# Editing an antibody Fv against Ribonuclease Z

The target is Ribonuclease Z from Flavobacterium, possibly a single domain of it: MKVEAHGHTNILKDTQGDLTAFIMKVSHEHKSFSDKNLVVDLSAHQSLTKKHLIEFTPLCRMHSKGKKSFVIVCENVNFTEMPKELVVVPTRQEALDLIEMDEIERDLGF

The starting Fv, numbered sequentially along each chain: VH: EVKLEESGGGLVQPGGSMKLSCVASGFTFLNSSMNWVRQSPEKGLEWVAEIRPHGPGWVTYYAESVKGRFTISSDKSKRSVYLQMNNLRAEDTGIYFCSLYYKWELYWGQGTLVTVSS VL: QAVVTQESALTTSPGETVTLTCRSSTGDDDDYPVFNWVQEKPDHLFTGLIGGMGERVPGVPARFSGSLIGDKAALTITGAQTDDEAIYFCALVPVTGIVFGGGTKLTVL

Predicted structure:
Amino acid sequence: MKVEAHGHTNILKDTQGDLTAFIMKVSHEHKSFSDKNLVVDLSAHQSLTKKHLIEFTPLCRMHSKGKKSFVIVCENVNFTEMPKELVVVPTRQEALDLIEMDEIERDLGF
Amino acid sequence: EVKLEESGGGLVQPGGSMKLSCVASGFTFLNSSMNWVRQSPEKGLEWVAEIRPHGPGWVTYYAESVKGRFTISSDKSKRSVYLQMNNLRAEDTGIYFCSLYYKWELYWGQGTLVTVSS
Amino acid sequence: QAVVTQESALTTSPGETVTLTCRSSTGDDDDYPVFNWVQEKPDHLFTGLIGGMGERVPGVPARFSGSLIGDKAALTITGAQTDDEAIYFCALVPVTGIVFGGGTKLTVL
């Protein structure tokens, strides 16, 4: 797992190819990430499906309790087939743009 | 916290049109889904339409019973969601609620009554 | 299309524990069904009670709790009060739309 800090956001990239192990590791270490927005970068994965991505639902729920953004980066899925709770975008830049807007809205008291 | 306020209901004849409005605050658009839900004595609670963010725009969904007649829309700058209802029928009569699905929780407004009658 | 099934009516007494249940007809294709519980009081006052993680919505009394038991969602009221007399709706939240149950009329005598 590679961790990149970008201001109020941590970008977590799976480097091992075992998605279940990655989810478990992030969940176990979640206190280290709970104070920032989180981007889960799955761009190195090739054959991901809806079933793979819905396994992030518990992690997303845990992170959202802290009122921080949670966004998944993955190119090869139809986001309209995801549970409403999972935000999936094709690129890191889109993830960061969405998070910036979410922060502005939180800061304005929406 | 989350506040939802509907308006625009009233009496309308069959075949008529009406536009409902909902002003909503206390949430961020990321992971939000705005819905119209109606209640009638005969059918109970019935989901009508949904709008949620997608990039710079929106994705919308409709119940089969209203598809082609109703249009959900949003104005982000006004924190508002709308339901344009065309070609209204007696079976569209009910109390219409703006309902927010946000971070796994449902929030409700007070409702606005729509009566479709000759 | 999904159908959400609830008890039509239940009766309890003040101080008793009562459990309302909710089941979806499409449970065989849903790995993470999301159920919410909603209370309706007169006059058409709807309040969210239990969110999709089984948590209480802010401001909801601690006597309300949500759980999943197999393919069923459950709402438990521990120590029912006369003010809990209401209609309780279960809501399944799929990818698009919301599917409501018919509601359970809870009487507290």

All structures and binding outcomes here are computational predictions, and none has been measured.

## 1. H:Pro56Leu

Were the binder to take on H:Pro56Leu, the predicted result would be a large improvement in binding. (H: and L: mark the binder's heavy and light chains; unprefixed residues are the target's.)

In CDR-H2, proline makes no lasting contact, whereas leucine reaches Leu98 on a target helix. Pairing these hydrophobic side chains plausibly outweighs the contacts lost elsewhere, including the hydrogen bond from H:Trp104 to Glu85. This mutant becomes the reference, the design on which later edits are made and judged.

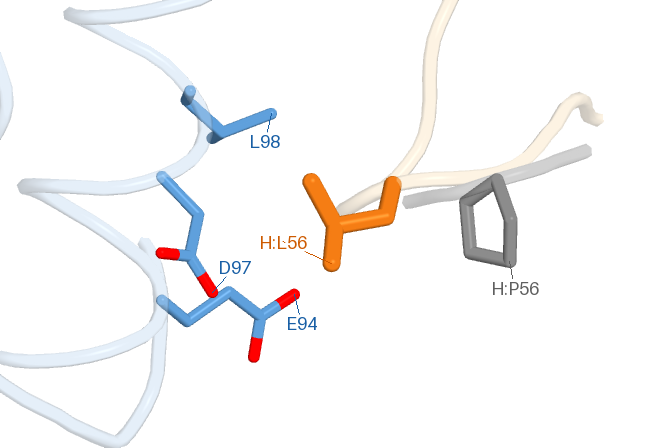
H:Pro56Leu beside Glu94, Asp97 and Leu98, with the old side chain in gray, the new in orange and target residues in blue. Only one of the repeated predictions is pictured each time, with dashes for its possible hydrogen bonds; the text counts only contacts that most of the models share.

## 2. H:Phe29Asn/H:Tyr101Ser

Once H:Phe29Asn/H:Tyr101Ser is adopted, the modelled binder holds the target far more loosely. In the reference, H:Phe29 of CDR-H1 rests against Glu105 and forms a backbone hydrogen bond with it. H:Tyr101 of CDR-H3 lies against Lys84 and Glu85 and hydrogen-bonds to the latter.

The mutant cannot be placed reliably on the target. Trading both aromatic rings for small polar groups probably removes too much support, though either edit could be responsible. The reference stands.

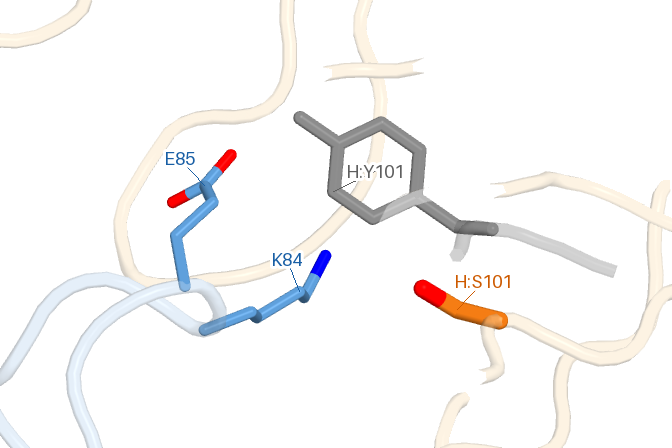
H:Tyr101Ser, shown with Lys84 and Glu85.

## 3. H:Asn31Gln/L:Glu55Asp

The H:Asn31Gln/L:Glu55Asp mutant is expected to bind more avidly than the reference. In CDR-H1, asparagine only grazes Glu85 and Val87. Glutamine, one carbon longer, hydrogen-bonds to Ser64 and the backbone of Glu85. In CDR-L2, aspartate keeps glutamate's salt bridge to Arg61, and elsewhere L:Pro94 gains a backbone hydrogen bond with Lys84.

The amide's extra reach is an appealing explanation, but this pair does not isolate it. Both edits enter the reference.

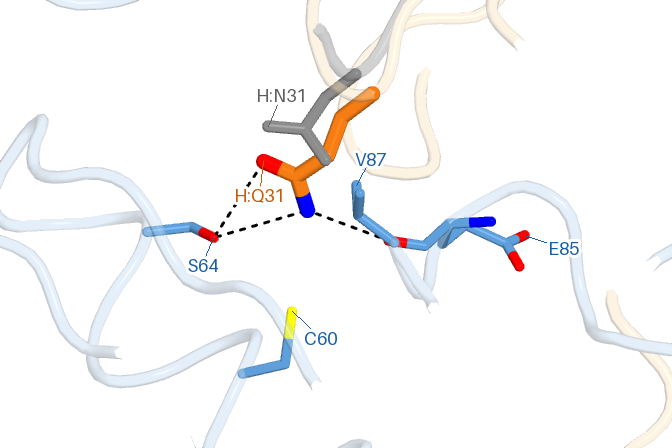
H:Asn31Gln among Cys60, Ser64, Glu85 and Val87.

## 4. H:Leu30His

When H:Leu30His is introduced into the reference, predicted binding is greatly weakened. This CDR-H1 leucine nestles against Val87, Leu98 and Asp102. Histidine touches the same residues and adds a hydrogen bond to Asp102, but H:Thr28 loses its own bond to Asp102 and its contact with Arg106, while H:Gln31 lets go of Ser64.

A polar ring seems to suit this largely hydrophobic spot poorly and to unsettle its neighbours. Leucine stays.

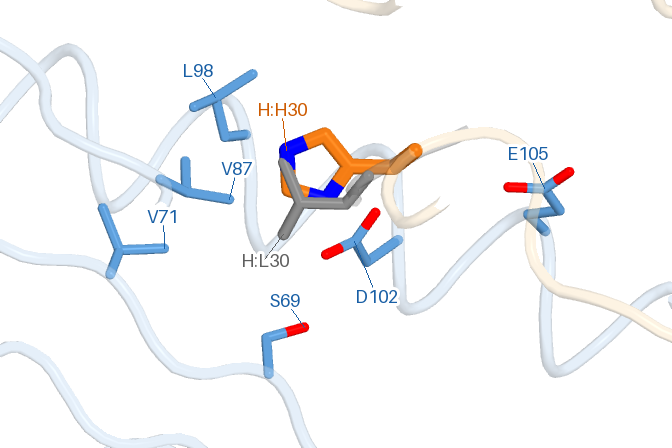
H:Leu30His with Val87, Leu98, Asp102 and nearby target residues.

## 5. H:Thr28Ser

For H:Thr28Ser, the model expects binding to fall. Both side chains offer Asp102 a hydrogen bond from CDR-H1, but only threonine also leans on Glu105 and Arg106. Its methyl group probably supplies a close fit that the hydroxyl alone cannot, and new contacts at H:His54 and H:Trp104 do not compensate. Threonine stays.

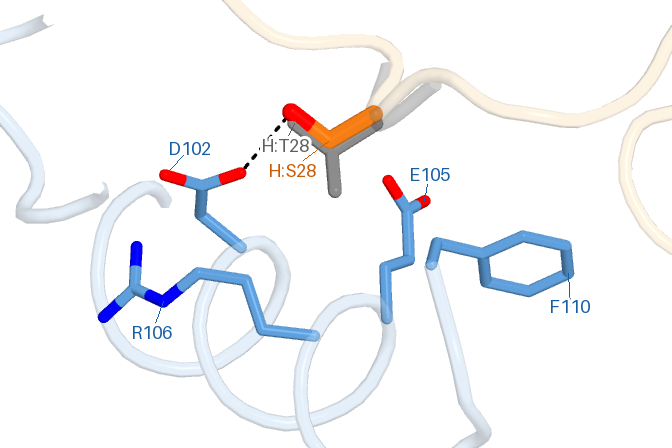
H:Thr28Ser next to Asp102, Glu105, Arg106 and Phe110.

## 6. H:Met34Leu/L:Thr96Lys

Were the binder to take on H:Met34Leu/L:Thr96Lys, predicted binding would improve. Neither methionine nor leucine at this CDR-H1 position has a steady contact with the target. In CDR-L3, threonine brushes Lys84, and lysine brushes Thr80 as well.

These faint contacts do not explain the gain. It may be indirect, since H:His54 now settles against Phe79 and Thr80, and H:Leu56 against Glu94. Both edits are carried into the reference, their separate contributions unknown.

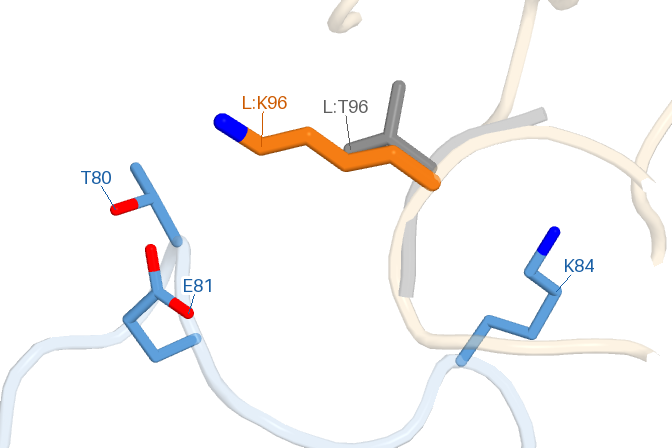
L:Thr96Lys near Thr80, Glu81 and Lys84.

## 7. H:Lys103Gln

Once H:Lys103Gln is adopted, the binder is predicted to bind as before. The CDR-H3 lysine lies against Ser64 and hydrogen-bonds to its backbone, while glutamine only skims that residue. Meanwhile, L:Asp30 gains a backbone hydrogen bond with Lys50. The lysine's bond appears either minor or replaceable, and the reference is unchanged.

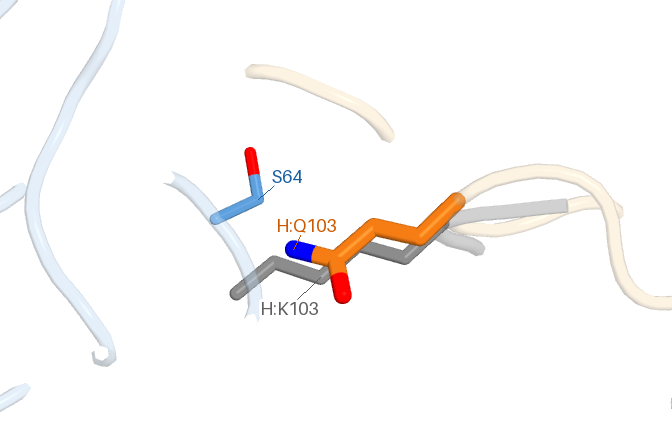
H:Lys103Gln beside Ser64.

## 8. H:His54Gln/L:Pro94Leu

The H:His54Gln/L:Pro94Leu mutant is expected to bind less avidly than the reference. In CDR-H2, glutamine still meets Phe79 and Thr80. In CDR-L3, leucine preserves the backbone hydrogen bond with Lys84.

The clearer changes are in CDR-H1, where H:Thr28 loses its bond to Asp102 and its contacts with Glu105 and Arg106, and H:Gln31 bonds to Asp102 instead. That rearrangement may account for the decline. Neither edit is kept.

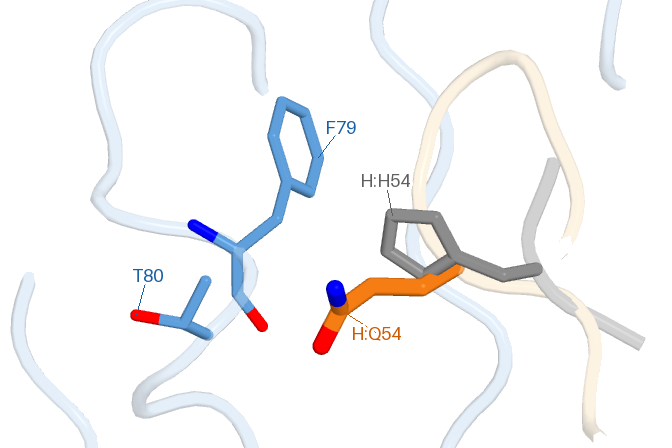
H:His54Gln with Phe79 and Thr80.

## 9. L:Tyr32Ser

When L:Tyr32Ser is introduced, computed binding is left essentially unchanged. The CDR-L1 tyrosine covers Ile54 and Thr57 on a target helix, and the much smaller serine has no persistent contact. The ring apparently contributes little despite touching the target. With no gain, the reference keeps tyrosine.

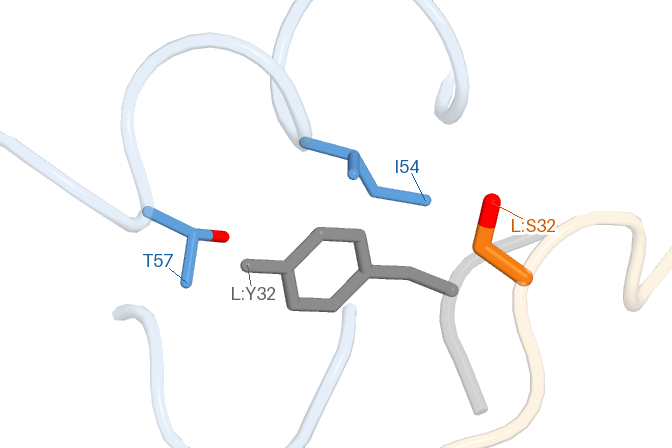
L:Tyr32Ser near Ile54 and Thr57.

## 10. L:Tyr32Thr

For L:Tyr32Thr, the model expects binding to hold. Threonine carries a methyl group that serine lacks, yet it too gives up the contacts with Ile54 and Thr57. This supports the inference that the position needs no large side chain. The reference stays as it is.

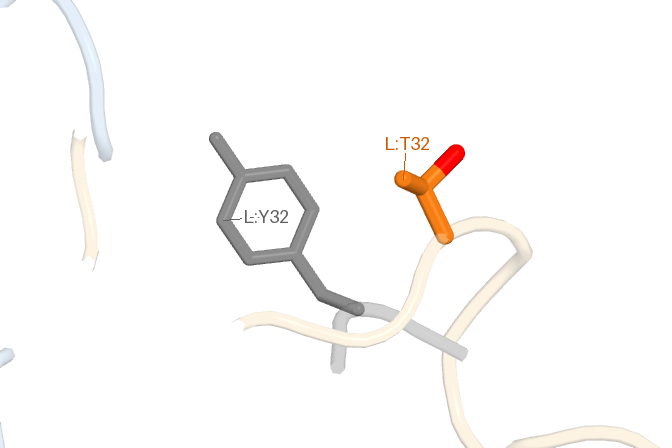
L:Tyr32Thr, with the old binder laid onto the new pose and no target residue close enough to draw.

## 11. H:His54Gln/L:Val95Thr

Were the binder to take on H:His54Gln/L:Val95Thr, the predicted result would be a loss of binding. Glutamine keeps Phe79 but loses Thr80. In CDR-L3, valine sits against Glu81 and Met82, whereas threonine only brushes Lys50, Thr80, Met82 and Lys84.

As in mutant 8, H:Thr28 loses its bond to Asp102 and its contact with Glu105, and here H:Leu30 also leaves Val87. Suspicion falls on the shared H:His54Gln edit, since a flexible amide may fit beside Phe79 less well than a flat ring. Both edits are dropped.

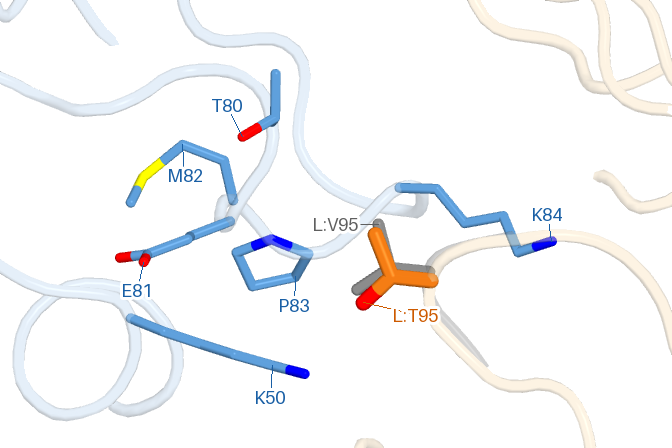
L:Val95Thr amid Lys50 and the Thr80 to Lys84 stretch.

## 12. H:Phe29Leu/L:Val95Thr

Once H:Phe29Leu/L:Val95Thr is adopted, the modelled binder holds the target as before. Leucine reproduces phenylalanine's side-chain contact and backbone hydrogen bond with Glu105, so an aromatic ring seems unnecessary here. Threonine loses Met82 but stays against Glu81 and hydrogen-bonds to its backbone.

H:His54 slips off Thr80 and H:Leu56 off Glu94 at no evident net cost. The reference is retained.

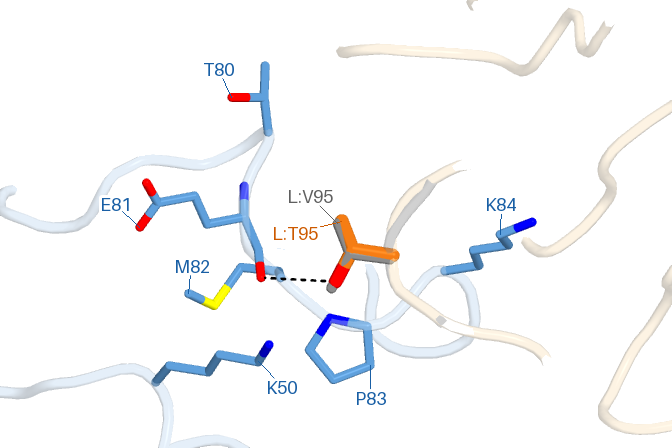
L:Val95Thr with Glu81, Met82 and neighbouring target residues.

## 13. L:Asp55Glu

The L:Asp55Glu mutant is predicted to bind just as the reference does. Aspartate forms salt bridges with Arg61 and Lys65, while the restored glutamate now has no stable partner. Such charge pairs may be worth little when water can substitute for them.

This reversal hints that H:Asn31Gln drove the gain in mutant 3, although the background has since changed. Aspartate remains.

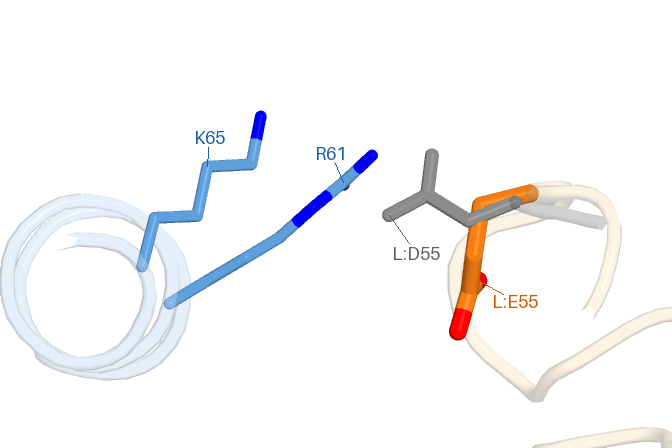
L:Asp55Glu near Arg61 and Lys65.

## 14. L:Pro94Leu/L:Val95Thr

When L:Pro94Leu/L:Val95Thr is introduced, predicted binding is essentially unchanged. Leucine again keeps the backbone bond with Lys84. Threonine leaves Met82, stays against Glu81 and hydrogen-bonds to Lys50, while H:Leu56 loses Glu94.

Each of these edits accompanied H:His54Gln in a mutant with weaker predicted binding. Their neutrality together strengthens the case against that glutamine, though it is not tested alone. The reference stands.

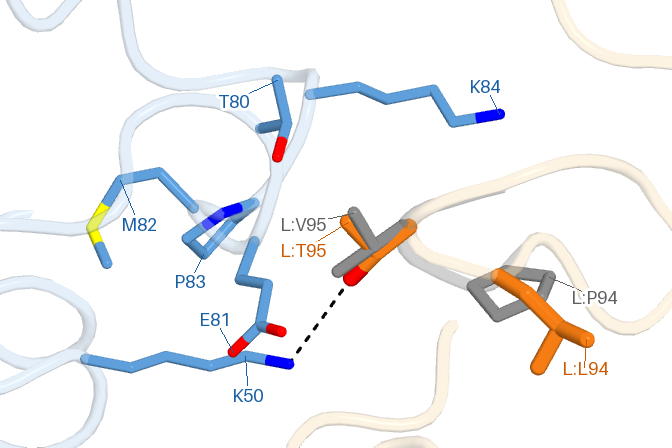
L:Pro94Leu/L:Val95Thr alongside Lys50, Glu81, Met82 and Lys84.

## 15. H:Phe27Tyr

For H:Phe27Tyr, the model expects binding to hold steady. This CDR-H1 phenylalanine only grazes Phe110, and tyrosine grazes Glu105 too, without forming a hydrogen bond. H:Phe29 gains contacts with Leu98, Met101 and Asp102, but no net benefit follows. The added hydroxyl seems merely tolerated and is not kept.

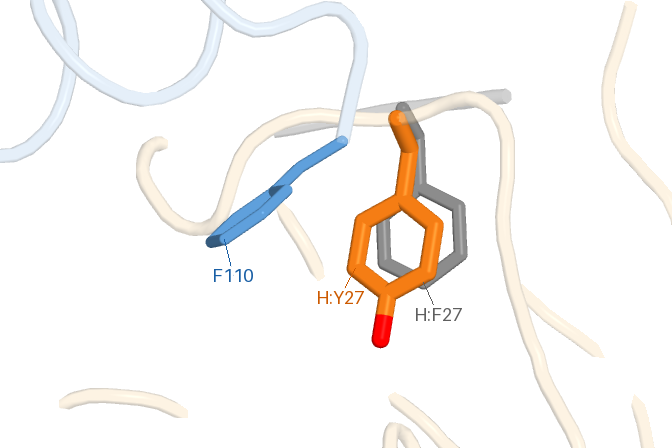
H:Phe27Tyr beside Phe110.

## 16. H:Leu30His

Were the current reference to take on H:Leu30His, the predicted result would be a large loss of binding, as in mutant 4. This time histidine leaves Val87 and lies against Met101 and Asp102, hydrogen-bonding to the Asp102 side chain and the backbones of Leu98 and Asp102. H:Thr28 loses its bond to Asp102 and its contacts with Glu105 and Arg106.

In both backgrounds, new hydrogen bonds apparently cannot replace leucine's hydrophobic fit and the loop arrangement it supports. Leucine stays.

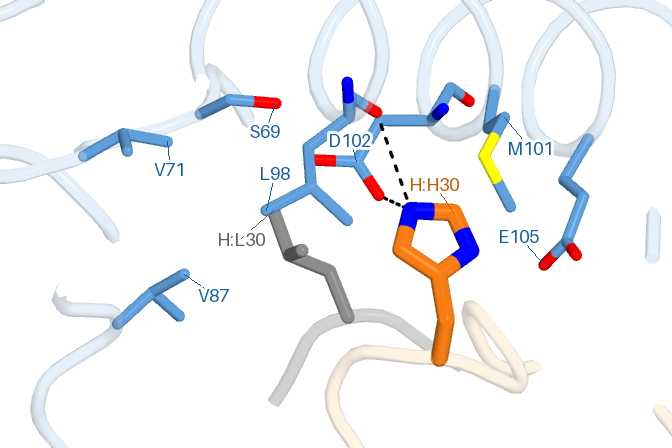
H:Leu30His among Val87, Leu98, Met101 and Asp102.

## 17. H:Lys103Gln/L:Val95Thr

Once H:Lys103Gln/L:Val95Thr is adopted, the binder is expected to bind as before. H:Gln103 exchanges lysine's hold on Ser64 for a backbone hydrogen bond with Arg61. L:Thr95 again touches Glu81 and bonds to Lys50 while losing Met82, and H:Leu56 loses Glu94. The exchanges appear roughly even, and the reference is unchanged.

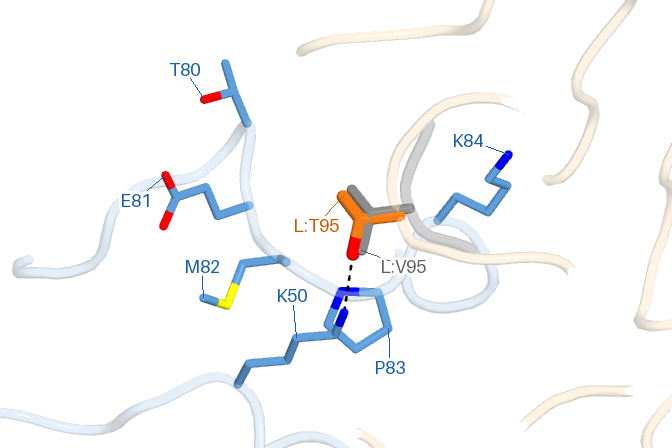
L:Val95Thr, shown with Lys50, Glu81 and Met82.

## 18. H:Phe29Leu/H:Lys103Gln

The H:Phe29Leu/H:Lys103Gln mutant is predicted to bind just as the reference does. Leucine preserves the contact and backbone bond with Glu105, glutamine only skims Ser64, and H:Phe27 gains a backbone-to-backbone hydrogen bond with Phe110. Both positions again seem to accept these substitutes without profiting from them, and neither edit is kept.

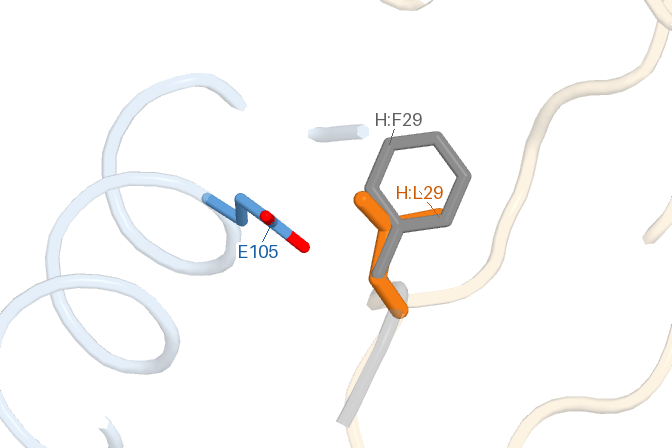
H:Phe29Leu next to Glu105.

## The final design and what the target wants

The best design is mutant 6, which carries H:Asn31Gln/H:Met34Leu/H:Pro56Leu/L:Glu55Asp/L:Thr96Lys. Its interface is modelled with confidence, and it is predicted to bind far better than the starting Fv.

Its sequence is: VH: EVKLEESGGGLVQPGGSMKLSCVASGFTFLQSSLNWVRQSPEKGLEWVAEIRPHGLGWVTYYAESVKGRFTISSDKSKRSVYLQMNNLRAEDTGIYFCSLYYKWELYWGQGTLVTVSS VL: QAVVTQESALTTSPGETVTLTCRSSTGDDDDYPVFNWVQEKPDHLFTGLIGGMGDRVPGVPARFSGSLIGDKAALTITGAQTDDEAIYFCALVPVKGIVFGGGTKLTVL

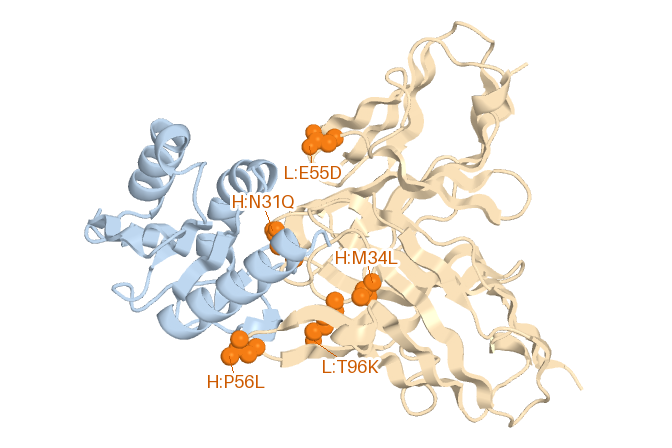
The whole final complex, with the target in pale blue, the binder in pale orange and side chains that differ from the start as orange spheres.

The predictions favor hydrophobic side chains around the target's Leu98: H:Leu56 against it, and H:Leu30 spanning it and Val87. Further along that helix they favor H:Thr28, which combines a hydrogen bond to Asp102 with a close fit against Glu105 and Arg106. Phenylalanine or leucine serves at H:29.

With less certainty, they favor the long amide of H:Gln31 between Ser64 and Glu85, and the ring of H:His54 beside Phe79. The target's Lys84 and Glu85 form another centre of the modelled interface. Lys84 receives a salt bridge from H:Glu50 and backbone hydrogen bonds from CDR-L3, while H:Tyr101 and H:Trp104 cover Glu85, although none of these contributions is isolated.

The substitutions tried at H:27, H:103, L:32, L:55, L:94 and L:95 appear tolerated. The predictions argue against histidine at H:30, serine at H:28, probably glutamine at H:54, and small polar residues at H:29 and H:101 together. Above all, they disfavor gaining a hydrogen bond at the expense of CDR-H1's snug fit against the target helix.